User: The target is a YdhG-like domain-containing protein.
Target sequence: MELAGIQSGLQAILKAHVPPLRIRMHDASVMEFCGAKAALKGEGSAGGYYFASIVPKSKEVRLYFFPMDTHGQEFQRISASLRNCLKGKSCFRFKKWDAKLEKDIKAMVGKGVKLYQKANLI
Starting minibinder: MPKWLKKLEKLFSRKVLKAMSEEEAEKVFDDIRKAVKAAKNEKEQEKAALKIAKKAVKKTEKEIAEGKVDPEENDANPVIKHHLNELAKELQQ

Backbone model:
């Protein structure tokens, strides 16, 4: 099934950034990434600034990528194919996977990690 | 995190989080941010935020009871967690 390949591809991309990220939750419905350190005093979350989540659905795999919301100005130049997957402020929905899309996602995620490190969030 | 943010977080039960749409969650937190910005003190911030969230939760609970929810399309949990994280950050500044 192509969806399992999409999920695995996204997981590999995000895991390459552990550290400075960590996996906060992983079960059949979600793989959730936050910063490895506590970013905010008195955090309500389990000690880490929320970065992204990979959420498989029956007909697509979703990537919630929160740098797109918090640092949206920095992502105006992402490829059209990647931008066409974006619904709302921060949710990318993937039904297909190819080497170009994978490369574009890798670049976007890496930039998000650098931006959050610069902002001292992770 | 301020105690009232924990109260706000707890209003979104697991059942509600799965049933609420991302679009509704974004609207709810846009409204909360506007109300919090307009409030004159922390007590008014809490009152306004909880009022908005309770209304949205009741709406979602009604939709669940009426069978009008599509869990394949709806799942507000990541969006709500993100906005709680952002609101906590904003209140510490």
């Amino acid at each position: 099934m192509e969806l399992a390949g999409i999920q695995s591809g996204l997981q590999a991309i995000l895991k390459a950034h552990v550290p400075p990220l960590r996996i906060r939750m992983h079960d059949a419905s979600v793989m959730e990434f936050c910063g490895a350190k506590a970013a905010l005093k008195g955090e309500g979350s389990a000690g880490g600034y929320y970065f992204a989540s990979i959420v498989p659905k029956s007909k697509e795999v979703r990537l919630y990528f929160f740098p797109m919301d918090t640092h949206g100005q920095e992502f105006q130049r992402i490829s059209a194919s990647l931008r066409n997957c974006l619904k709302g402020k921060s949710c990318f929905r993937f039904k297909k996977w190819d080497a170009k899309l994978e490369k574009d996602i890798k670049a976007m995620v890496g930039k998000g990690v650098k931006l959050y490190q610069k902002a001292n969030l992770i | 995190m301020p105690k009232w943010l924990k109260k706000l977080e707890k209003l979104f039960s697991r059942k509600v989080l799965k049933a609420m749409s991302e679009e509704e969650a974004e609207k709810v937190f846009d409204d909360i941010r506007k109300a919090v910005k307009a409030a004159k003190n922390e007590k008014e911030q809490e009152k306004a935020a909880l009022k908005i969230a309770k209304k949205a939760v009741k709406k979602t609970e009604k939709e669940i009871a009426e069978g009008k929810v599509d869990p394949e399309e709806n799942d507000a949990n990541p969006v709500i967690k993100h906005h709680l994280n952002e609101l906590a950050k904003e209140l510490q500044q």

Advisor: All the structures and binding changes that follow are computed predictions, not measurements.

User: What does H83I do to the binder?

Advisor: H83I is predicted to be deleterious. H83 only grazes target D69, and isoleucine finds no lasting contact. Binder E72 also loses a hydrogen bond to the backbone of target S58, so the cost may be indirect. The starting design remains the incumbent, the best so far.

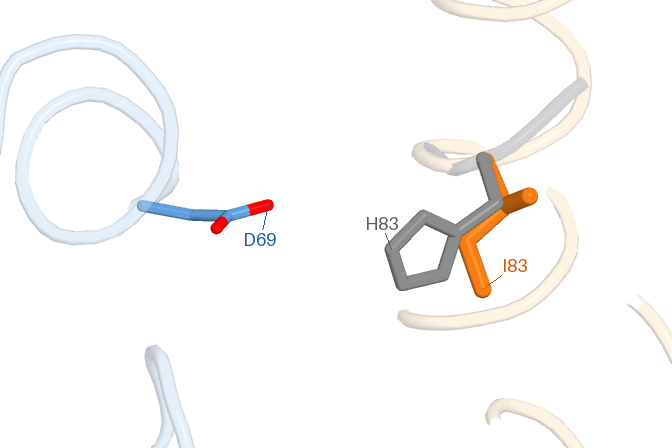
H83I beside target D69, with the old side chain gray, the new one orange and target residues blue. In every panel, a dashed line is a polar contact in that particular model; the discussion ignores those that don't recur across predictions.

User: And Q92Y?

Advisor: This variant is expected to be a weaker binder. Q92, at the end of the last helix, lies against target K41 and hydrogen-bonds to its backbone. Tyrosine keeps neither contact, suggesting that a flexible amide suits this target loop better than a bulky ring.

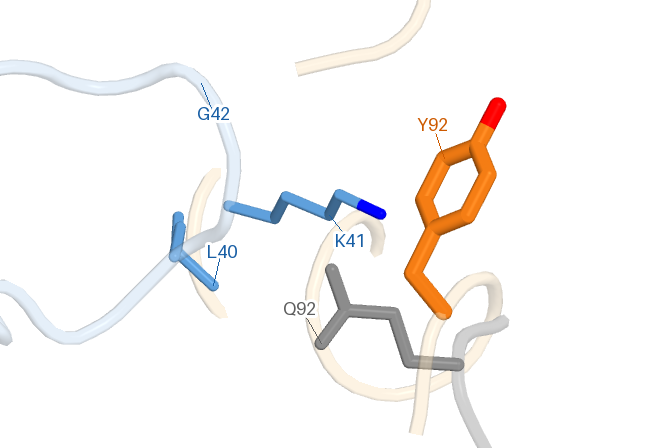
Q92Y with target L40, K41 and G42.

User: What about M1Q, E26W and D75W together?

Advisor: They make a much poorer predicted binder. In the binder's loop, W75 trades a salt bridge with target K57 for packing against target V55 and Y64. W26 adds contact with target D69, while Q1 has no stable partner. A salt bridge from binder D30 to target K89 disappears and the loop's hydrogen bonds rearrange. Two large rings may be hard to accommodate, but no single swap can be blamed.

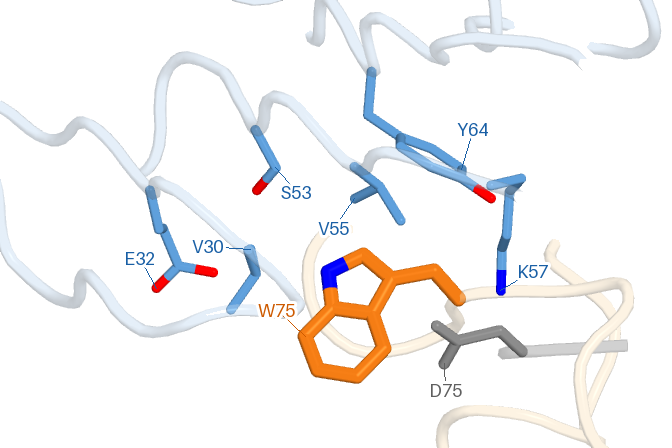
D75W among target V30, E32, S53, V55, K57 and Y64.

User: How do E22I, E26Q, D75M and K81R fare?

Advisor: The set is predicted to be strongly deleterious. In the incumbent, E22 forms salt bridges with target R62 and R93, D75 with target K57, and K81 with target E32. Removing acids that face basic residues plausibly hurts, but the variant cannot be placed reliably on the target, so its contacts are unknown.

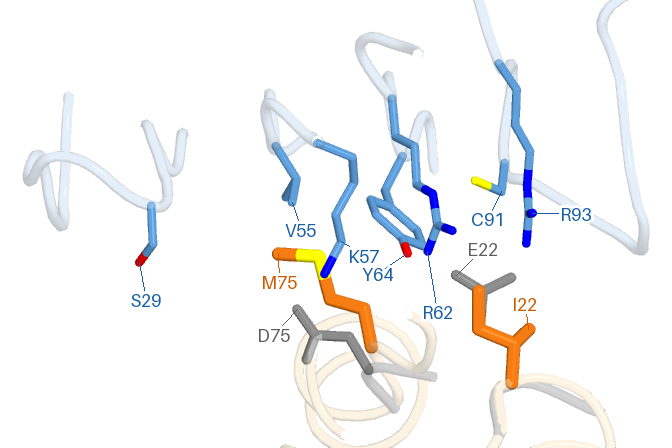
E22I and D75M laid onto the incumbent's pose, near target K57, R62, Y64 and R93.

User: What happens with P78K?

Advisor: P78K is expected to give a far weaker binder. P78, early in the last helix, rests against target Y64. With lysine, no dependable binding arrangement emerges. A long, charged side chain probably fits badly where compact proline meets the aromatic ring.

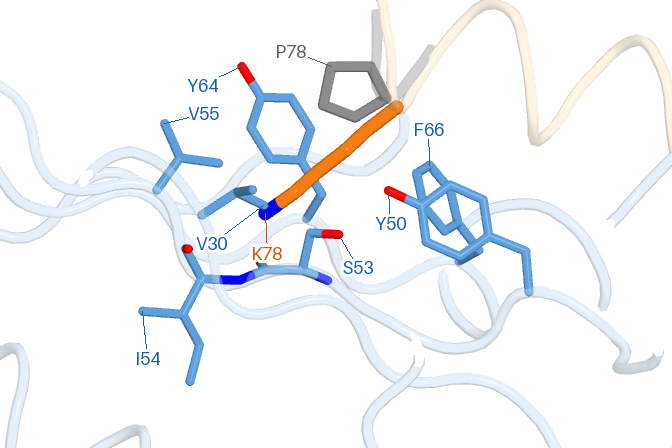
P78K superimposed on the incumbent's pose, near target Y50, Y64 and F66.

User: And E22I, E26Q, E73Q and N74L?

Advisor: This is a much poorer predicted binder. It docks differently, with L74 against target S53, V55 and Y64, Q26 hydrogen-bonded to target D69 and S90, and Q73 unengaged. I22 still touches target Y64 but cannot form glutamate's salt bridges to target R62 and R93. That loss may matter, though the altered pose obscures each swap's role.

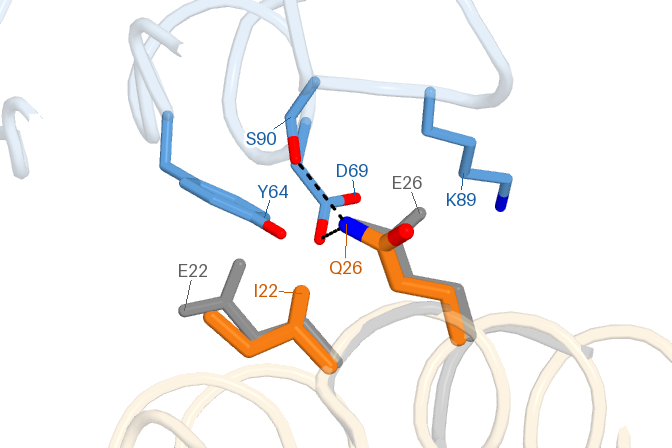
E22I and E26Q near target Y64, D69, K89 and S90, with the old binder laid onto the new pose.

User: What does E22D do alone?

Advisor: E22D is predicted to be beneficial, and this variant becomes the incumbent. The shorter acid, in the third helix, keeps the contacts with target Y64 and R93, while binder E73 takes over the salt bridge to target R62. This sharing of basic partners may outweigh the links that the binder's loop loses to target K57 and the S58 backbone.

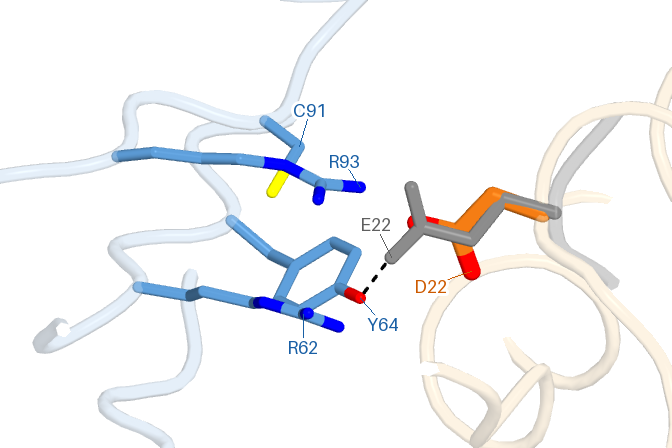
E22D with target R62, Y64, C91 and R93.

User: On that background, what about K6L, N77R and E86A?

Advisor: The result is expected to be a stronger binder, and all three swaps carry forward. Where N77 has no regular partner, the longer arginine hydrogen-bonds to the side chain and backbone of target S29. Binder D75 regains its salt bridge with target K57, and binder E72 its bond to the target S58 backbone. A86 gives up a hydrogen bond to target Y49, and L6 makes no lasting contact. R77 is a plausible contributor, but is not tested alone.

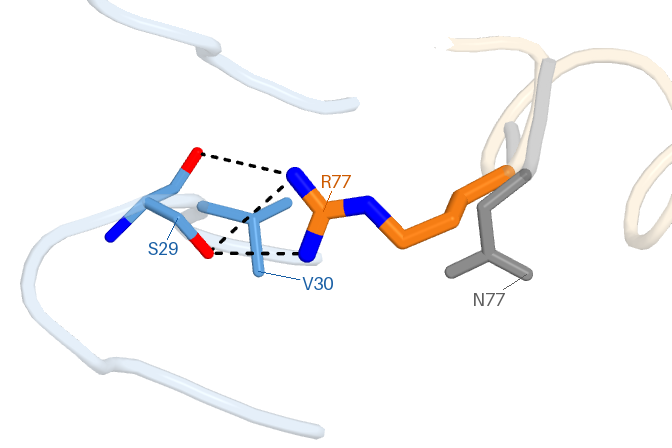
N77R beside target S29 and V30.

User: How about E23D, K81Q and Q92L?

Advisor: Together they are predicted to be deleterious. Q81 stays against target Y50 but lacks lysine's salt bridge to target E32, and binder R77 leaves target S29 to pair with that acid. L92 loses the hydrogen bond to the target K41 backbone. Position 23 is unengaged either way, so the lost polar contacts are the likelier cause.

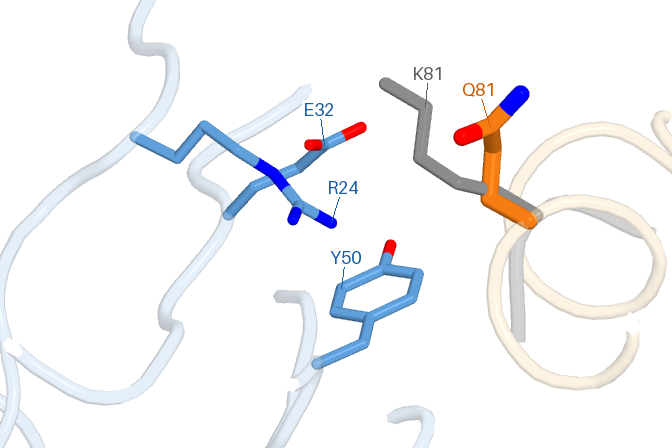
K81Q with target R24, E32 and Y50.

User: What does M1G do?

Advisor: M1G is predicted to be neutral, so the incumbent stays. The binder's first residue merely brushes the target, at E43 before and K41 after. Some contacts fade elsewhere, including binder H82 against target Y50, without an evident net cost.

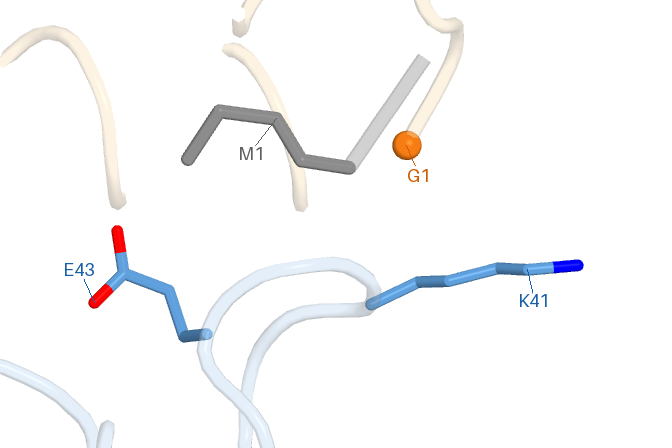
M1G near target K41 and E43.

User: And D75R?

Advisor: D75R yields a poorer predicted binder. Reversing the charge removes the salt bridge to target K57, and a backbone hydrogen bond to target Y64 goes too. R75 bonds to target S29 instead, while binder R77 shifts from there to target M25 and E32. Binder E73 also loses its salt bridge with target R62. The new contacts apparently fail to repay these losses.

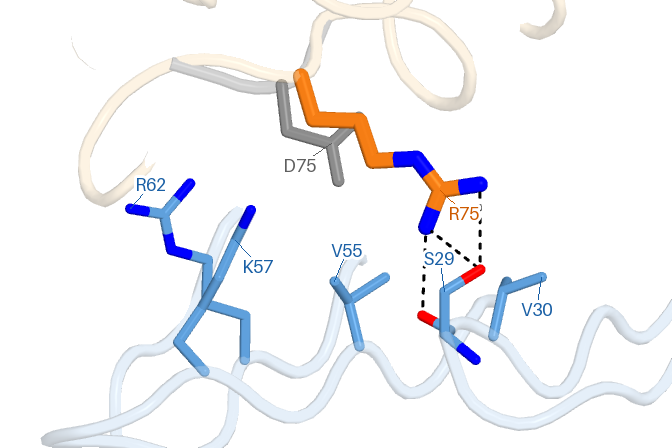
D75R among target S29, V30, V55, K57 and R62.

User: What comes of M1R, D22V and N85Y?

Advisor: The variant is expected to bind about as well as the incumbent and is not kept. R1 gains a salt bridge to target E43. Y85 exchanges contacts with target Y49 and Y50 for R24, L40 and G47. V22 leaves target Y64 for K87, and binder E73 loses its pairing with target R62. Gains and losses may cancel.

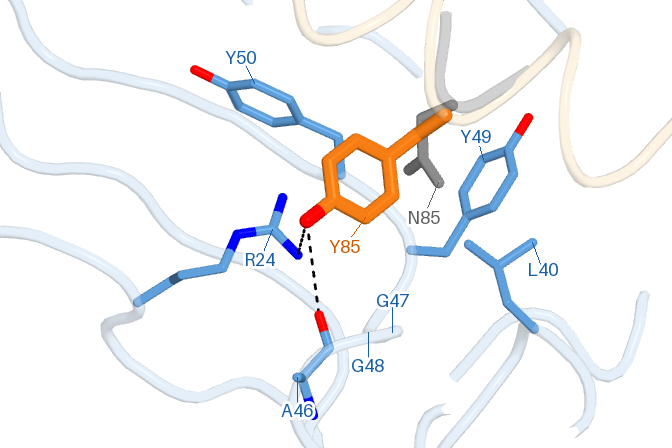
N85Y with target R24, L40, G47, Y49 and Y50.

User: What about L8I?

Advisor: This swap is predicted to be neutral and is left behind. Neither side chain at this first-helix position engages the target, which is consistent with such a conservative change mattering little.

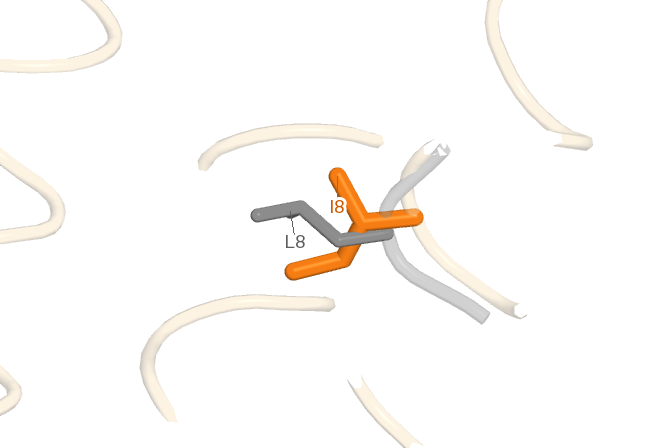
L8I, with no target residue near enough to draw.

User: How do M1G, D75F, K81Y and N85T fare?

Advisor: They make a better predicted binder, which becomes the incumbent. F75 gives up the salt bridge to target K57 and lies across target S29, V30 and V55, keeping its backbone bond to target Y64. Y81 packs against target R24 and Y50, ending lysine's like-charge encounter with R24 but also its salt bridge to target E32. T85 retains the bond to the target Y50 backbone and adds packing against target A39 and L40.

Broader nonpolar contact may explain the gain, despite a lost salt bridge between binder D30 and target K89. M1G is neutral alone, and the other swaps' contributions cannot be separated.

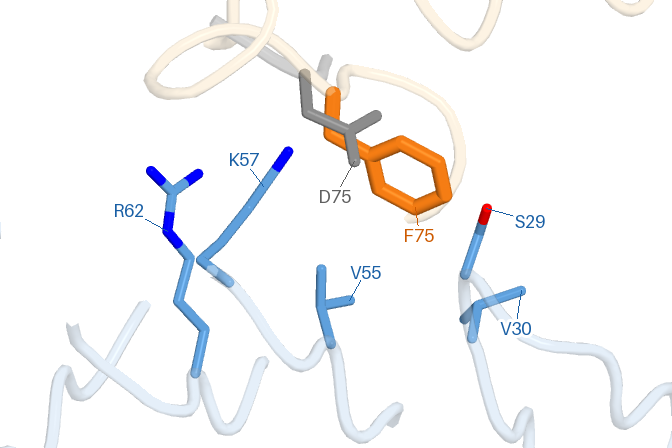
D75F among target S29, V30, V55, K57 and R62.

User: And L5I, E73R and K89A?

Advisor: The combination is predicted to be neutral, leaving the incumbent in place. I5 touches target L40 as leucine does. R73 loses salt bridges to target R62 and R93 but keeps its backbone bond to R62. Binder A89 holds on to target Y49 while losing L121, and binder A86 now meets Y49 too. The contacts do not explain why the charge reversal is tolerated.

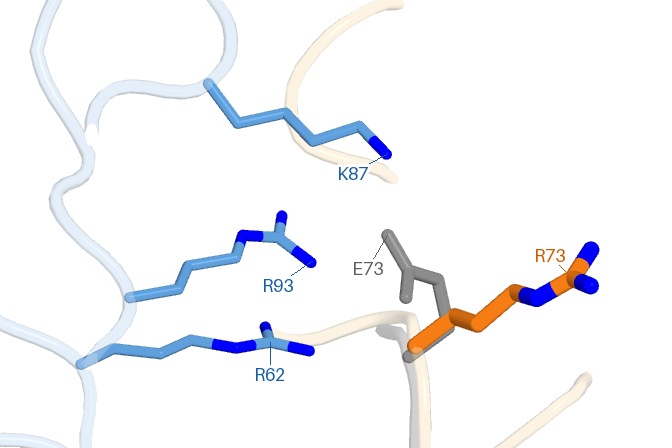
E73R near target R62, K87 and R93.

User: What about L6K, R77W and A88P?

Advisor: This is a comparable predicted binder, and it is not adopted. W77 still lies against target M25, replaces the salt bridge to target E32 with a hydrogen bond, and removes a positive charge near target R24. K6 loses leucine's packing against target K41 and E43, and P88 has no stable partner. New contacts elsewhere, including a salt bridge from binder R14 to target D27, may compensate.

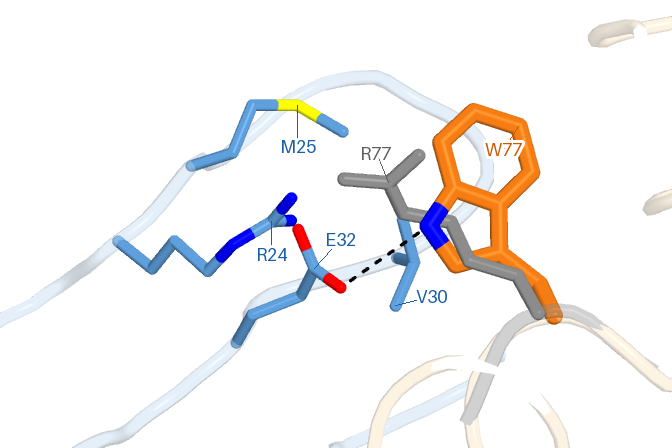
R77W with target R24, M25, V30 and E32.

User: What does G1A do?

Advisor: G1A is predicted to be neutral, so glycine stays. Both residues only skim target A39, and an extra methyl group seems to add little at this terminus.

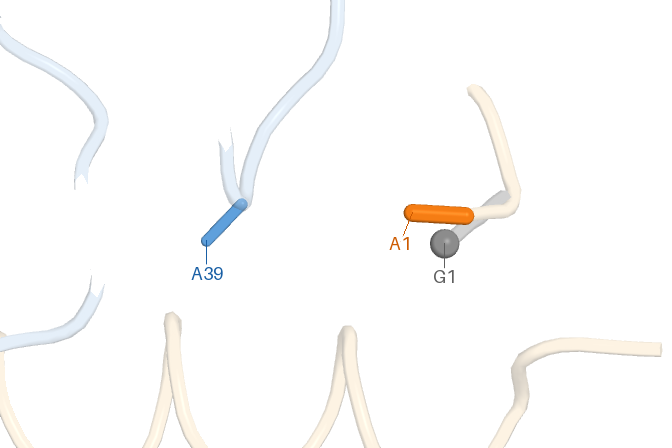
G1A beside target A39.

User: Which design is best overall?

Advisor: It is the incumbent carrying M1G, K6L, E22D, D75F, N77R, K81Y, N85T and E86A. It is expected to be a far stronger binder than the starting design, and its interface is modelled with confidence.

Final sequence: GPKWLLKLEKLFSRKVLKAMSDEEAEKVFDDIRKAVKAAKNEKEQEKAALKIAKKAVKKTEKEIAEGKVDPEENFARPVIYHHLTALAKELQQ

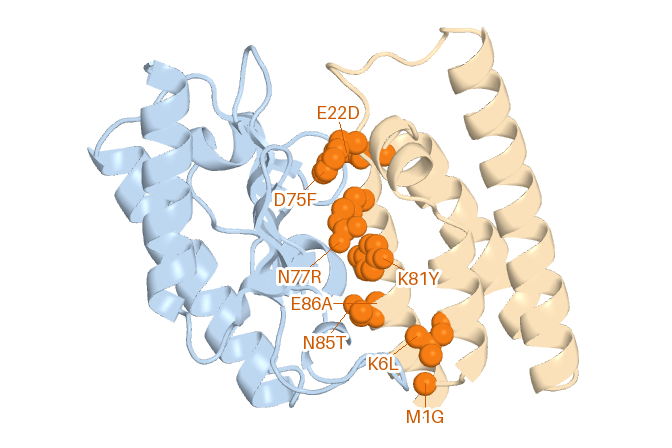
The whole final complex, with the target pale blue, the binder pale orange and side chains that differ from the start as orange spheres.

User: What does this target want from a binder?

Advisor: The predictions favor a helix that covers the target's aromatic surface of Y49, Y50, Y64 and F66. Compact P78 and V79 meet target Y64, the rings of Y81 and H82 meet target Y50, and T85 combines packing with a hydrogen bond to the target backbone. Just before that helix, binder residues 71 to 75 use their own backbone to bond with target K57, R62 and Y64.

Phenylalanine at binder position 75, over target V30 and V55, is favored in the company of Y81 and T85. Hydrophobicity there is no guarantee, since combinations containing tryptophan or methionine are much poorer predicted binders.

Around this core, the predictions favor a short acid at 22, the only gain isolated to one swap, and glutamine at 92, which can reach the target K41 backbone. Position 77 appears to suit a large hydrogen-bond donor near target M25 and E32, while positions 1 and 8 tolerate the swaps tried.

The predictions argue against lysine at 78, arginine at 75, isoleucine at 83 and tyrosine at 92, each deleterious alone. They also counsel against stripping acids from 22, 26 and the loop at once, although that evidence comes only from combined swaps.